Nanobody variants against a DUF5659 domain from an Elusimicrobiota bacterium

The surface covered by this nanobody combined helices, short strands and the loops between them, with aromatic side chains exposed among charged ones. It belonged to a DUF5659 domain-containing protein from an Elusimicrobiota bacterium. All structures and binding outcomes here came from computation, with no experiment behind them.

Target sequence: MGSGFFLVRMRMKEINGSTAVTYSTRDYWLAGALLAAGHKLLRLDWQSGRAFFVFNDLEKCEQAAGAYWAGTLKVSAKVFTDALRTLKDRLYGNGYDKSRP

Starting nanobody: QVQLVESGGGSVQAGGSLRLSCAASGVTSDINYMGWFRQAPGKQREFVAAINVDTGSKYYADSVKGRFTITRDNAKNTMYLQMDSLKPEDTAVYYCNAIVLISDIKKYTYWGQGTQVTVSS

The two are predicted to dock like this:
């Protein structure tokens, strides 16, 4: 009972904590906006040669993505262009080799 | 290449309902997002709703939240916009779009031809 109950609670927490907590997108421009808005980029996940930008806090990122789509997400122009450059450096310096910016 | 065809527009009295459809054809497996925008005369095109095809996440403009519902039938590559409690300010040409993320930093956006929605008071 304790292990089964613990697993149910852990599964719900892990669903919220692993999948439901993180926000993932392949959209470079949206990811740049999220980064510029102060959301934390946790990592890049690579699947079939394509990068997924993984951010923490699914609910906040979904709200920011909604504002982005609606055209109401406000960020500093310079911070946004810096964020885009940061993501581009992560893509081309990719996970196994960070030899170039 | 993706082609989009909207349908379901028309005239309705305030408080009424309409359902828009957007059928996608061509290389539809590459579509990552689909959405609806609208443009009233003399106004800029504005976002209405979008759906992430990969995750099913849905996004709505504040002005339509709670009244409009976006859905997608993956098997038919068709997106729908159910519009309830329509108001005269919803009168516009409605455009569907699709976004294809062709590389890590490049995307193409495809647009339909638009369908007219008219809501009379």
């Amino acid at each position: 009972m304790g292990s089964g109950f613990f697993l149910v609670r852990m599964r719900m927490k892990e669903i919220n904590g692993s999948t439901a907590v993180t926000y993932s997108t392949r959209d470079y421009w949206l990811a740049g906006a999220l980064l510029a808005a102060g959301h934390k980029l946790l990592r890049l996940d690579w699947q079939s040669g394509r990068a997924f930008f993984v951010f923490n806090d699914l609910e906040k990122c979904e709200q920011a993505a909604g504002a982005y789509w609606a055209g109401t997400l406000k960020v500093s122009a310079k911070v946004f262009t810096d964020a885009l450059r940061t993501l581009k450096d992560r893509l081309y310096g990719n996970g196994y080799d960070k030899s170039r910016p | 290449q993706v082609q989009l065809v909207e349908s379901g527009g028309g005239s309705v009295q305030a408080g009424g309902s309409l359902r828009l459809s957007c059928a996608a054809s061509g290389v539809t497996s590459d579509i990552n997002y689909m959405g609806w925008f609208r443009q009233a005369p003399g106004k800029q095109r504005e976002f209405v709703a979008a759906i992430n095809v990969d995750t099913g996440s849905k996004y709505y403009a504040d002005s339509v939240k709670g009244r409009f519902t976006i859905t997608r039938d993956n098997a038919k590559n068709t997106m729908y916009l159910q519009m309830d409690s329509l108001k005269p300010e919803d009168t516009a040409v409605y455009y569907c779009n699709a976004i294809v993320l062709i590389s890590d930093i490049k995307k193409y956006t495809y647009w339909g031809q638009g369908t007219q929605v008219t809501v009379s008071s």

Residues are numbered sequentially along each chain, not by an antibody scheme. At the start, the binder's Tyr33, Phe47, Ala50, Tyr59 and Ile99 gathered around target Trp69, while its Ser57 and Tyr59 hydrogen-bonded to target Glu62. CDR3 reached across the target's Arg26, Asp27, Tyr28, Trp29, Arg50, Ala51 and Leu91. Each variant was made from, and compared with, the best design up to that point, called the parent sequence. All changes were in the binder.

Variant 1. V53W in CDR2, with D104F and Y108V in CDR3, was predicted to stabilize the complex. Binder Asp104 had hydrogen-bonded to the backbone of target Ala51 and rested against Leu91. Phe104 gave up that bond and settled among the target's Trp46, Ala51, Leu91 and Tyr92, a largely nonpolar group well suited to an aromatic ring. Positions 53 and 108 made no lasting contact before or after. The pose also shifted: binder Asp30 formed salt bridges with target Arg26 and Arg50, and binder Ser29 gained a backbone hydrogen bond to Arg50. Binder Tyr59 lost its bond to target Glu62, and binder Leu101 lost its hold on Asp27 and Arg50. Phe104 offered the most visible explanation, but its share could not be separated from the others. All three changes entered the parent sequence.

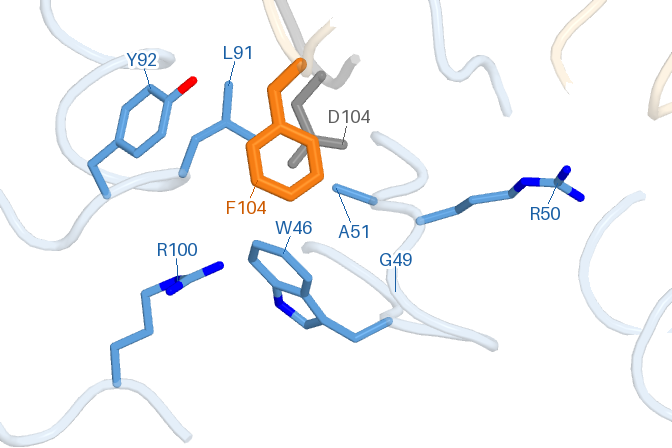
D104F, with the old side chain in gray, the new one in orange, and target residues including Trp46, Ala51, Leu91 and Tyr92 in blue. Dashes in these pictures mark polar contacts in a single prediction; the text goes by what most predictions agree on, which may be fewer bonds.

Variant 2. S29D in CDR1 left computed binding about where it was. Like the serine, binder Asp29 made a backbone hydrogen bond to target Arg50. An acid near an arginine might have been expected to pair with it, but no salt bridge appeared, and a bond through the backbone can be fairly indifferent to the side chain. Ser29 stayed.

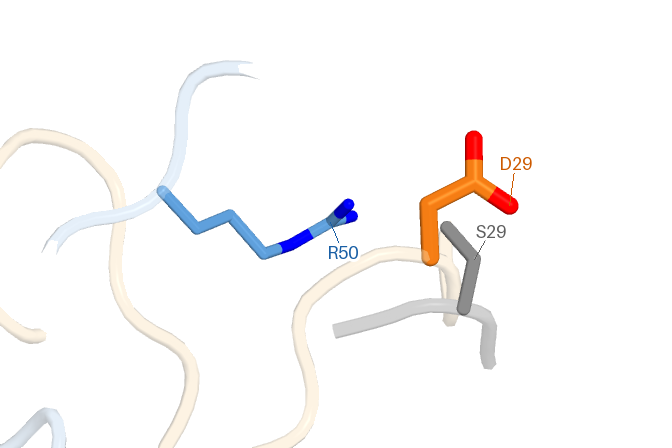
S29D beside target Arg50.

Variant 3. With I105V in CDR3, the design was about as likely to bind, by the model, as the parent sequence. Binder Ile105 had lain against target Tyr28 and Lys88, with a backbone hydrogen bond to Trp29. Valine, shorter by one carbon but branched in the same way, kept the Tyr28 contact and the bond and no longer reached Lys88. That last contact therefore seemed dispensable. The change was not kept.

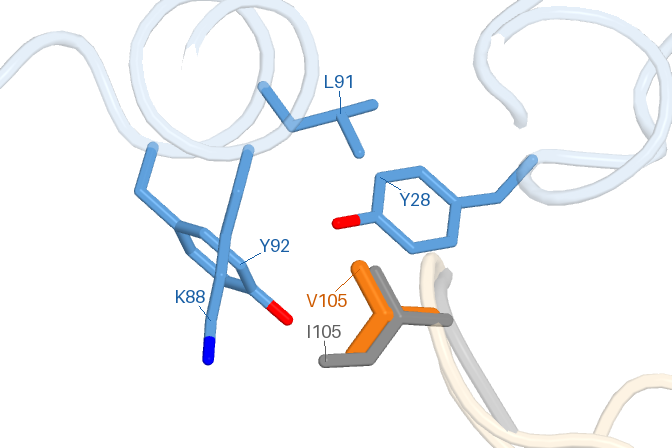
I105V with target Tyr28, Lys88, Leu91 and Tyr92.

Variant 4. Computed binding went down when I31W in CDR1, T55Y in CDR2 and F104E in CDR3 were combined. Binder Glu104 hydrogen-bonded to the backbone of target Ala51 and still met Ala51 and Leu91, but it lost Trp46 and Tyr92. Binder Trp31 lacked the backbone bond that Ile31 had made to target Arg26, and Tyr55 only grazed the target's Arg11, Ser24 and Phe52. Binder Asp54 also lost its salt bridge with Arg26 and its contact with Phe52, and the bond from binder Ser29 to Arg50 disappeared. Putting a charge in place of a ring in a nonpolar site was a plausible cost, though the disruption around the arginines could have mattered as much. None of the three was retained.

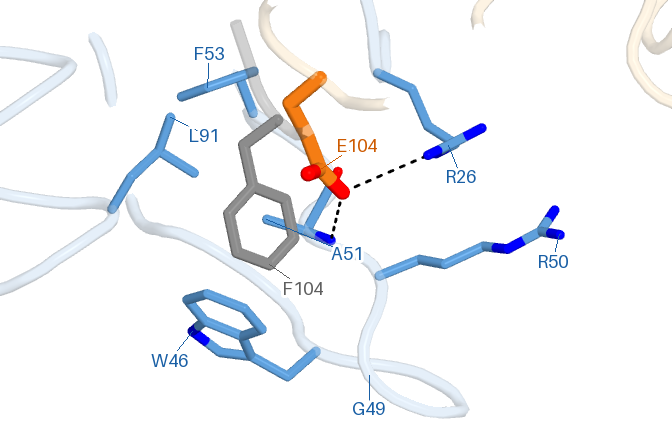
F104E among target residues including Trp46, Arg50, Ala51 and Leu91.

Variant 5. I105P was predicted to destabilize the complex severely. Locally, binder Pro105 resembled the tolerated valine, keeping the contact with target Tyr28 and the backbone bond to Trp29. The larger differences lay elsewhere. Binder Phe104 gained contacts with target Tyr28 and Tyr96, while binder Ser29 and Ile31 lost their backbone bonds to Arg50 and Arg26, and Asp54 left target Phe52. Proline restricts the backbone, so it may have reshaped CDR3 and unsettled the other loops. Ile105 remained.

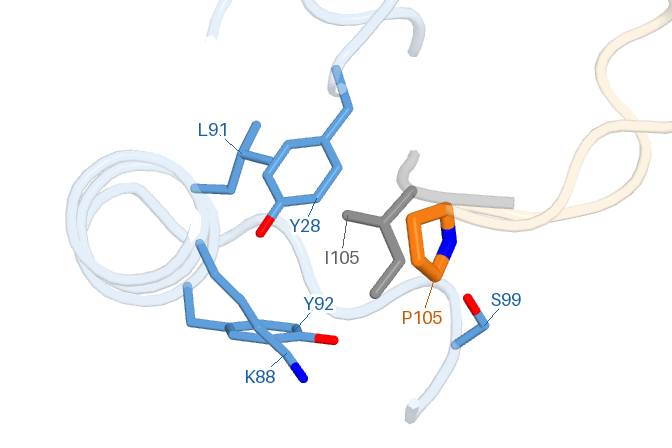
I105P with target residues including Tyr28, Lys88, Leu91 and Tyr92.

Variant 6. N32D in CDR1 made the design less likely to bind, by the model. Binder Asn32 had sat at the edge of contact with target Arg26 and Asp27. Aspartate has nearly the same shape, but it placed a negative charge close to Asp27, and repulsion between the acids was the likely cost. Binder Ile105 also slipped away from target Lys88. The parent sequence kept Asn32.

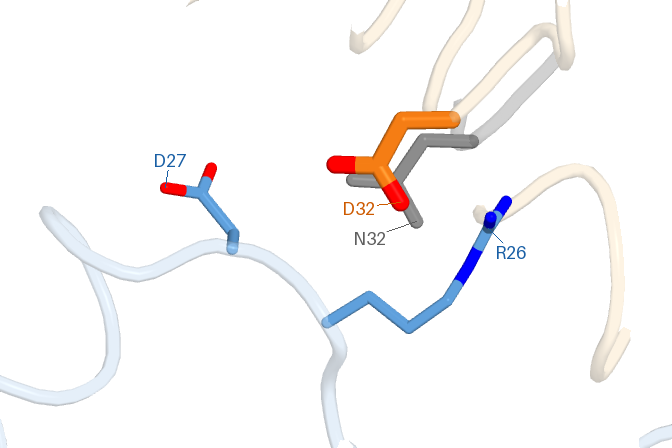
N32D next to target Arg26 and Asp27.

Variant 7. N52H in CDR2 lowered computed binding. Binder Asn52 had lightly brushed target Ser24 and Thr25, and histidine brushed only Ser24. The ring may have been awkward beside this strand, but such faint contacts did not really account for the decline. The change was dropped.

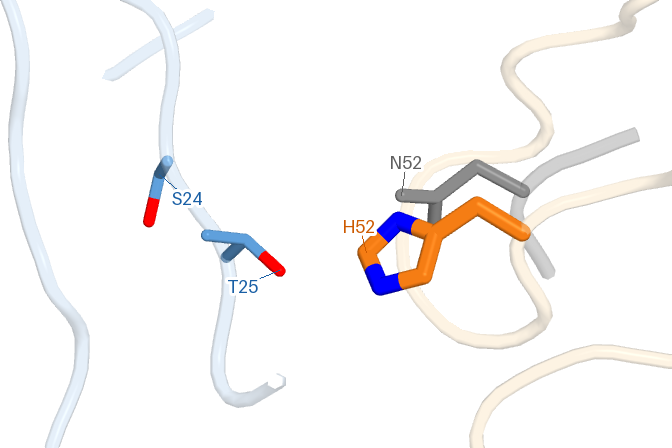
N52H near target Ser24 and Thr25.

Variant 8. Together, A50E, D54Y and T55L in CDR2 sent computed binding sharply down. The model could no longer place the binder reliably, so only the old contacts offered clues. Binder Ala50 had lain against target Trp69, where a longer, charged glutamate would probably fit poorly. Binder Asp54 had formed a salt bridge with target Arg26, which tyrosine cannot do, and had touched Phe52. Binder Thr55 had only skimmed target Ser24. No single change could be blamed, and all were discarded.

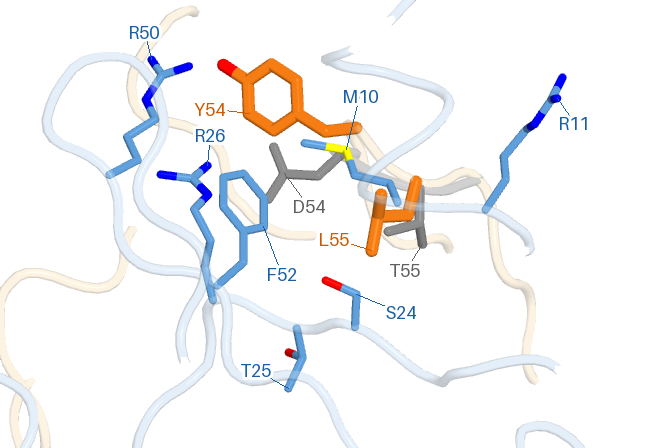
D54Y and T55L, with the variant laid onto the earlier design's pose, near target residues including Ser24, Arg26 and Phe52.

Variant 9. I105M was predicted to destabilize the complex. Binder Met105 kept target Tyr28 and Lys88 and extended to Leu91 and Tyr92, but the backbone hydrogen bond to Trp29 was lost. Read alongside valine and proline, this suggested that the position needed a compact, branched side chain that preserved the loop's shape, and that extra reach was no substitute. Ile105 was again retained.

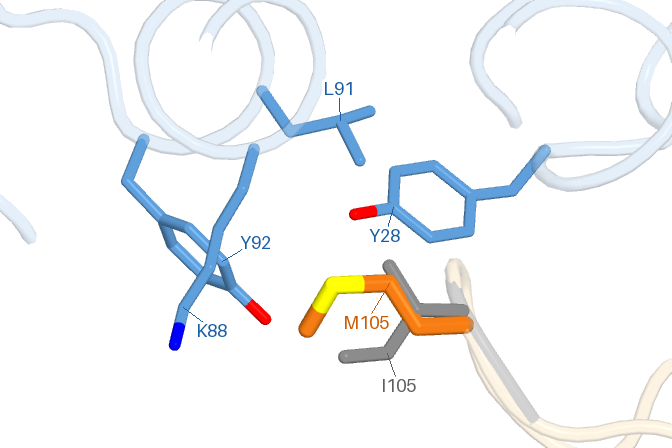
I105M with target Tyr28, Lys88, Leu91 and Tyr92.

Variant 10. Y33I in CDR1 was predicted to leave the stability of the complex essentially unchanged. Binder Tyr33 had hydrogen-bonded to target Thr25 and leaned on Asp27 and Trp69. Isoleucine kept only the Trp69 contact, and binder Ala50 drew away from that ring. Nonpolar cover for Trp69 thus appeared to be enough from position 33, at least in this background. Tyr33 stayed.

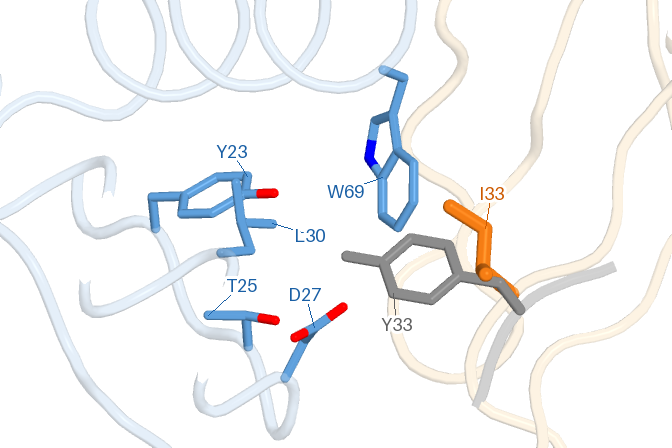
Y33I with target residues including Thr25, Asp27 and Trp69.

Variant 11. Computed binding fell with D54N in CDR2. Binder Asp54 had rested against target Arg26 and Phe52 and formed a salt bridge with the arginine, whereas the neutral asparagine scarcely reached Arg26. Binder Asp30 moved closer to Arg26, but Ser29 and Ile31 lost their backbone bonds to the target arginines. Because the shape hardly changed, this was good evidence that the charge at position 54 mattered. The aspartate was kept.

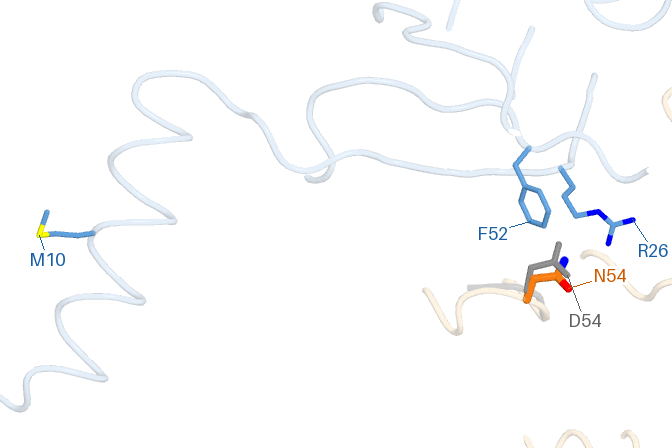
D54N with target Met10, Arg26 and Phe52.

Variant 12. Y59D in CDR2 left the design far less likely to bind, by the model. Binder Tyr59 had hydrogen-bonded to target Tyr23 and covered Ala65, Gly66 and Trp69, where small helix residues left room for a flat ring. The variant yielded no trustworthy placement. Aspartate presumably could not cover that surface, and it would have brought a negative charge near target Glu62. The parent sequence was unchanged.

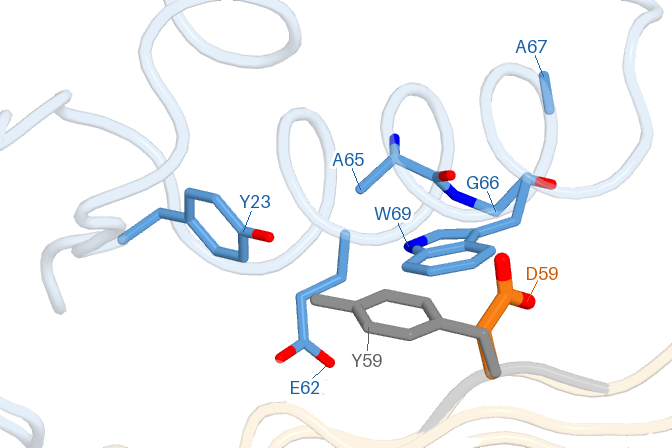
Y59D, with the variant laid onto the earlier design's pose, near target residues including Tyr23, Glu62, Ala65, Gly66 and Trp69.

Variant 13. K107S in CDR3 raised computed binding. Binder Lys107 had formed a salt bridge with target Asp27 and lain along Trp29, while serine made no persistent contact at all. The contacts did not explain the gain. One possibility was that confining a long, flexible, charged side chain had cost more than the salt bridge returned. Ser107 joined the parent sequence.

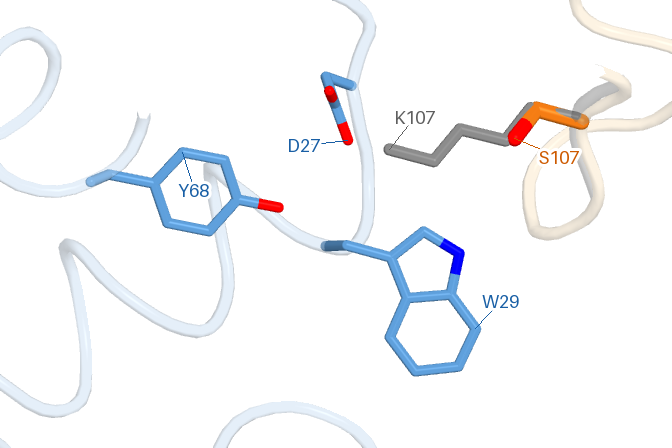
K107S with target Asp27, Trp29 and Tyr68.

Variant 14. N52D in CDR2 was predicted to stabilize the complex. Binder Asp52 remained on the fringe of target Ser24 and Thr25, as the asparagine had been. Around it, binder Tyr33 switched its hydrogen bond from target Thr25 to Asp27, Ile31 lost its backbone bond to Arg26, and Ile99 left Trp69. These shifts gave no clear reason for the improvement. Unlike histidine, aspartate kept the original size, and its charge may have suited the neighborhood of target Arg26, although no salt bridge formed. Asp52 was carried forward.

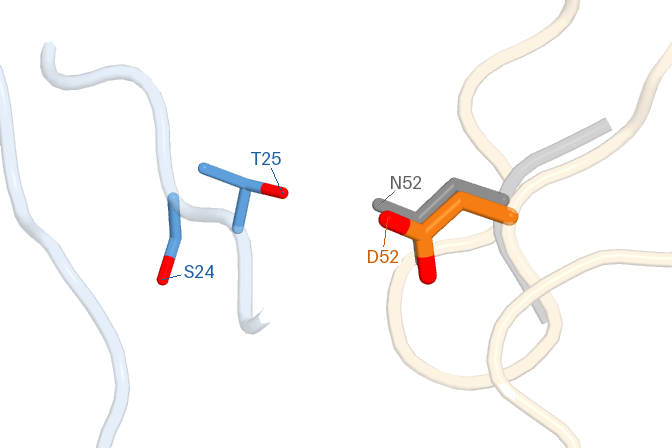
N52D near target Ser24 and Thr25.

Variant 15. T55M in CDR2 made no appreciable difference to computed binding. Binder Thr55 by now rested on target Ser24. Methionine held that contact and added Phe52, while binder Ile99 returned to target Trp69. The added nonpolar contact brought no evident benefit, perhaps because it was offset by the cost of ordering a flexible side chain. Thr55 stayed.

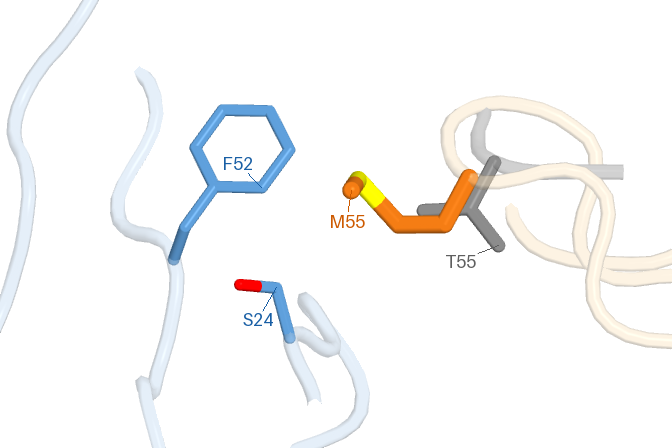
T55M with target Ser24 and Phe52.

Variant 16. The Y59H variant was less likely to bind, by the model. Binder His59 preserved the hydrogen bond to target Tyr23 and the contact with Trp69, and lay against Tyr23 and Glu62, but it no longer covered Ala65. Binder Tyr33 switched back from target Asp27 to Thr25. Binder Ile99 gained Trp69, and Ile105 gained Tyr92 while losing its backbone bond to Trp29. The decline was milder than with aspartate, suggesting that a ring helped here and that the larger, less polar tyrosine suited the helix face best. Tyr59 was retained.

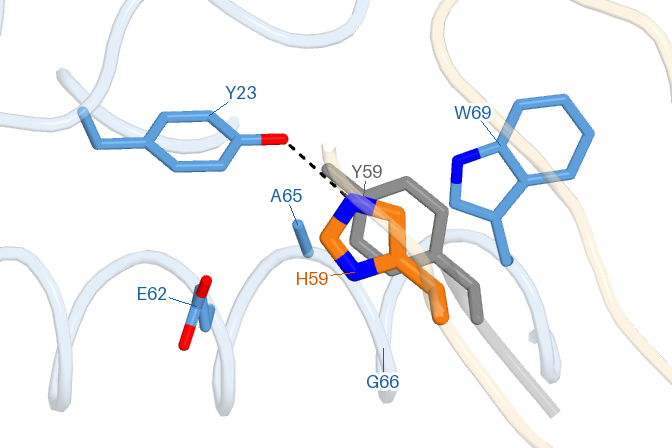
Y59H with target Tyr23, Glu62, Ala65, Gly66 and Trp69.

Variant 17. N32Y in CDR1 was predicted to destabilize the complex. Binder Tyr32 pressed against target Arg26 and Asp27, which asparagine had only grazed. Meanwhile binder Thr55 lost target Ser24, and binder Ile105 lost its backbone bond to Trp29. The ring may have wedged the partners apart. Since both added charge and added bulk had fared poorly, a small neutral residue seemed the best fit, and Asn32 remained.

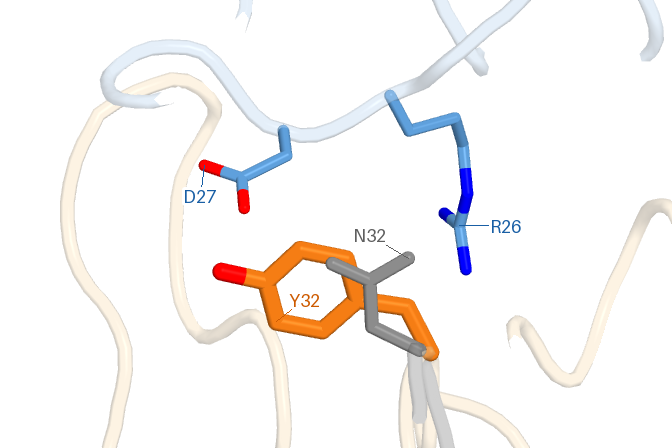
N32Y next to target Arg26 and Asp27.

Variant 18. Y33V in CDR1, with D52S and W53I in CDR2, brought a large drop in computed binding. Binder Val33 still touched target Trp69 but lost the tyrosine's hydrogen bond and contact with Asp27. Ser52 no longer approached target Ser24 and Thr25, and position 53 stayed clear of the target. Binder Ala50, Asp54 and Thr55 lost target Trp69, Phe52 and Ser24 respectively, while Ile99 gained Trp69 and Ile105 gained Tyr92. Isoleucine had been tolerated at position 33 and aspartate had helped at 52, so a loosened CDR2 was a reasonable inference, but no change was isolated. None was kept.

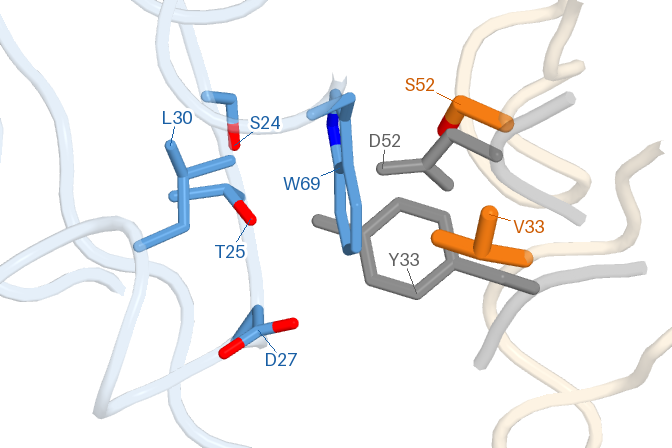
Y33V and D52S with target Ser24, Thr25, Asp27, Leu30 and Trp69.

Variant 19. After S57P in CDR2, computed binding held roughly level. Binder Ser57 had been only marginally in touch with target Tyr23 and Glu62, and proline settled against Tyr23. Binder Thr55 gained a hydrogen bond to the backbone of target Ser24 and a contact with Phe52, while binder Asp54 traded its contact with Phe52 for a closer one with Arg26. This loop apparently accommodated proline, unlike CDR3 at position 105, but gained nothing overall. Ser57 stayed.

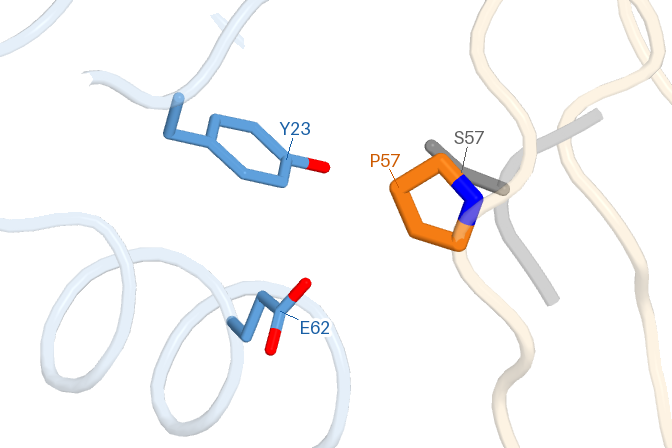
S57P with target Tyr23 and Glu62.

The best design was variant 14, which carried N52D, V53W, D104F, K107S and Y108V. By the model, it was far more likely to bind than the starting nanobody, and its interface was predicted with confidence.

Final nanobody: QVQLVESGGGSVQAGGSLRLSCAASGVTSDINYMGWFRQAPGKQREFVAAIDWDTGSKYYADSVKGRFTITRDNAKNTMYLQMDSLKPEDTAVYYCNAIVLISFIKSVTYWGQGTQVTVSS

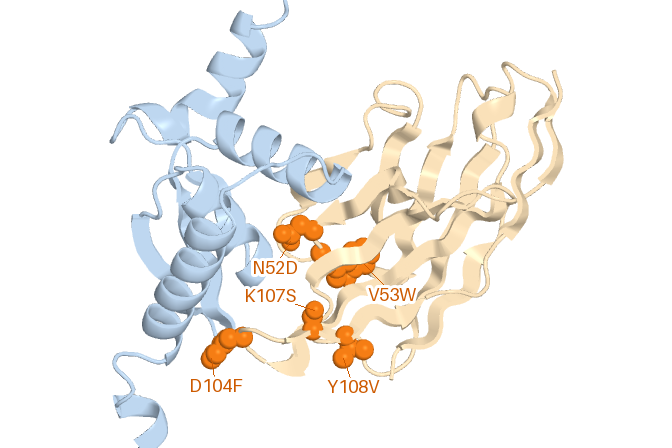
The whole final complex, with the target in pale blue, the binder in pale orange, and side chains that differ from the start as orange spheres.

The predictions favored a binder that joined two nonpolar patches across the target's arginines. At target Trp69 and Ala65, they favored tyrosine at binder position 59, hydrogen-bonded to Tyr23, supported by Phe47, Ala50 and either tyrosine or isoleucine at 33. At target Trp46, Ala51, Leu91 and Tyr92, the favored designs had phenylalanine at 104, although it was never tested alone. Beside it, isoleucine or valine at 105 covered target Tyr28 and kept a backbone bond to Trp29. Target Arg26 and Arg50 were met by acids at binder positions 30 and 54, with direct evidence for the charge at 54, and by Leu101 and the backbone of Ser29. Aspartate at 52 and serine at 107 were also preferred, for reasons the contacts left open.

The predictions argued against an acid or a bulky ring at binder position 32, histidine at 52, loss of the charge at 54, a smaller or charged residue at 59, and proline or methionine at 105. Added contact at 55 and 57 earned nothing, and extra contact elsewhere tended to accompany lower computed binding when the backbone hydrogen bonds to the target were lost.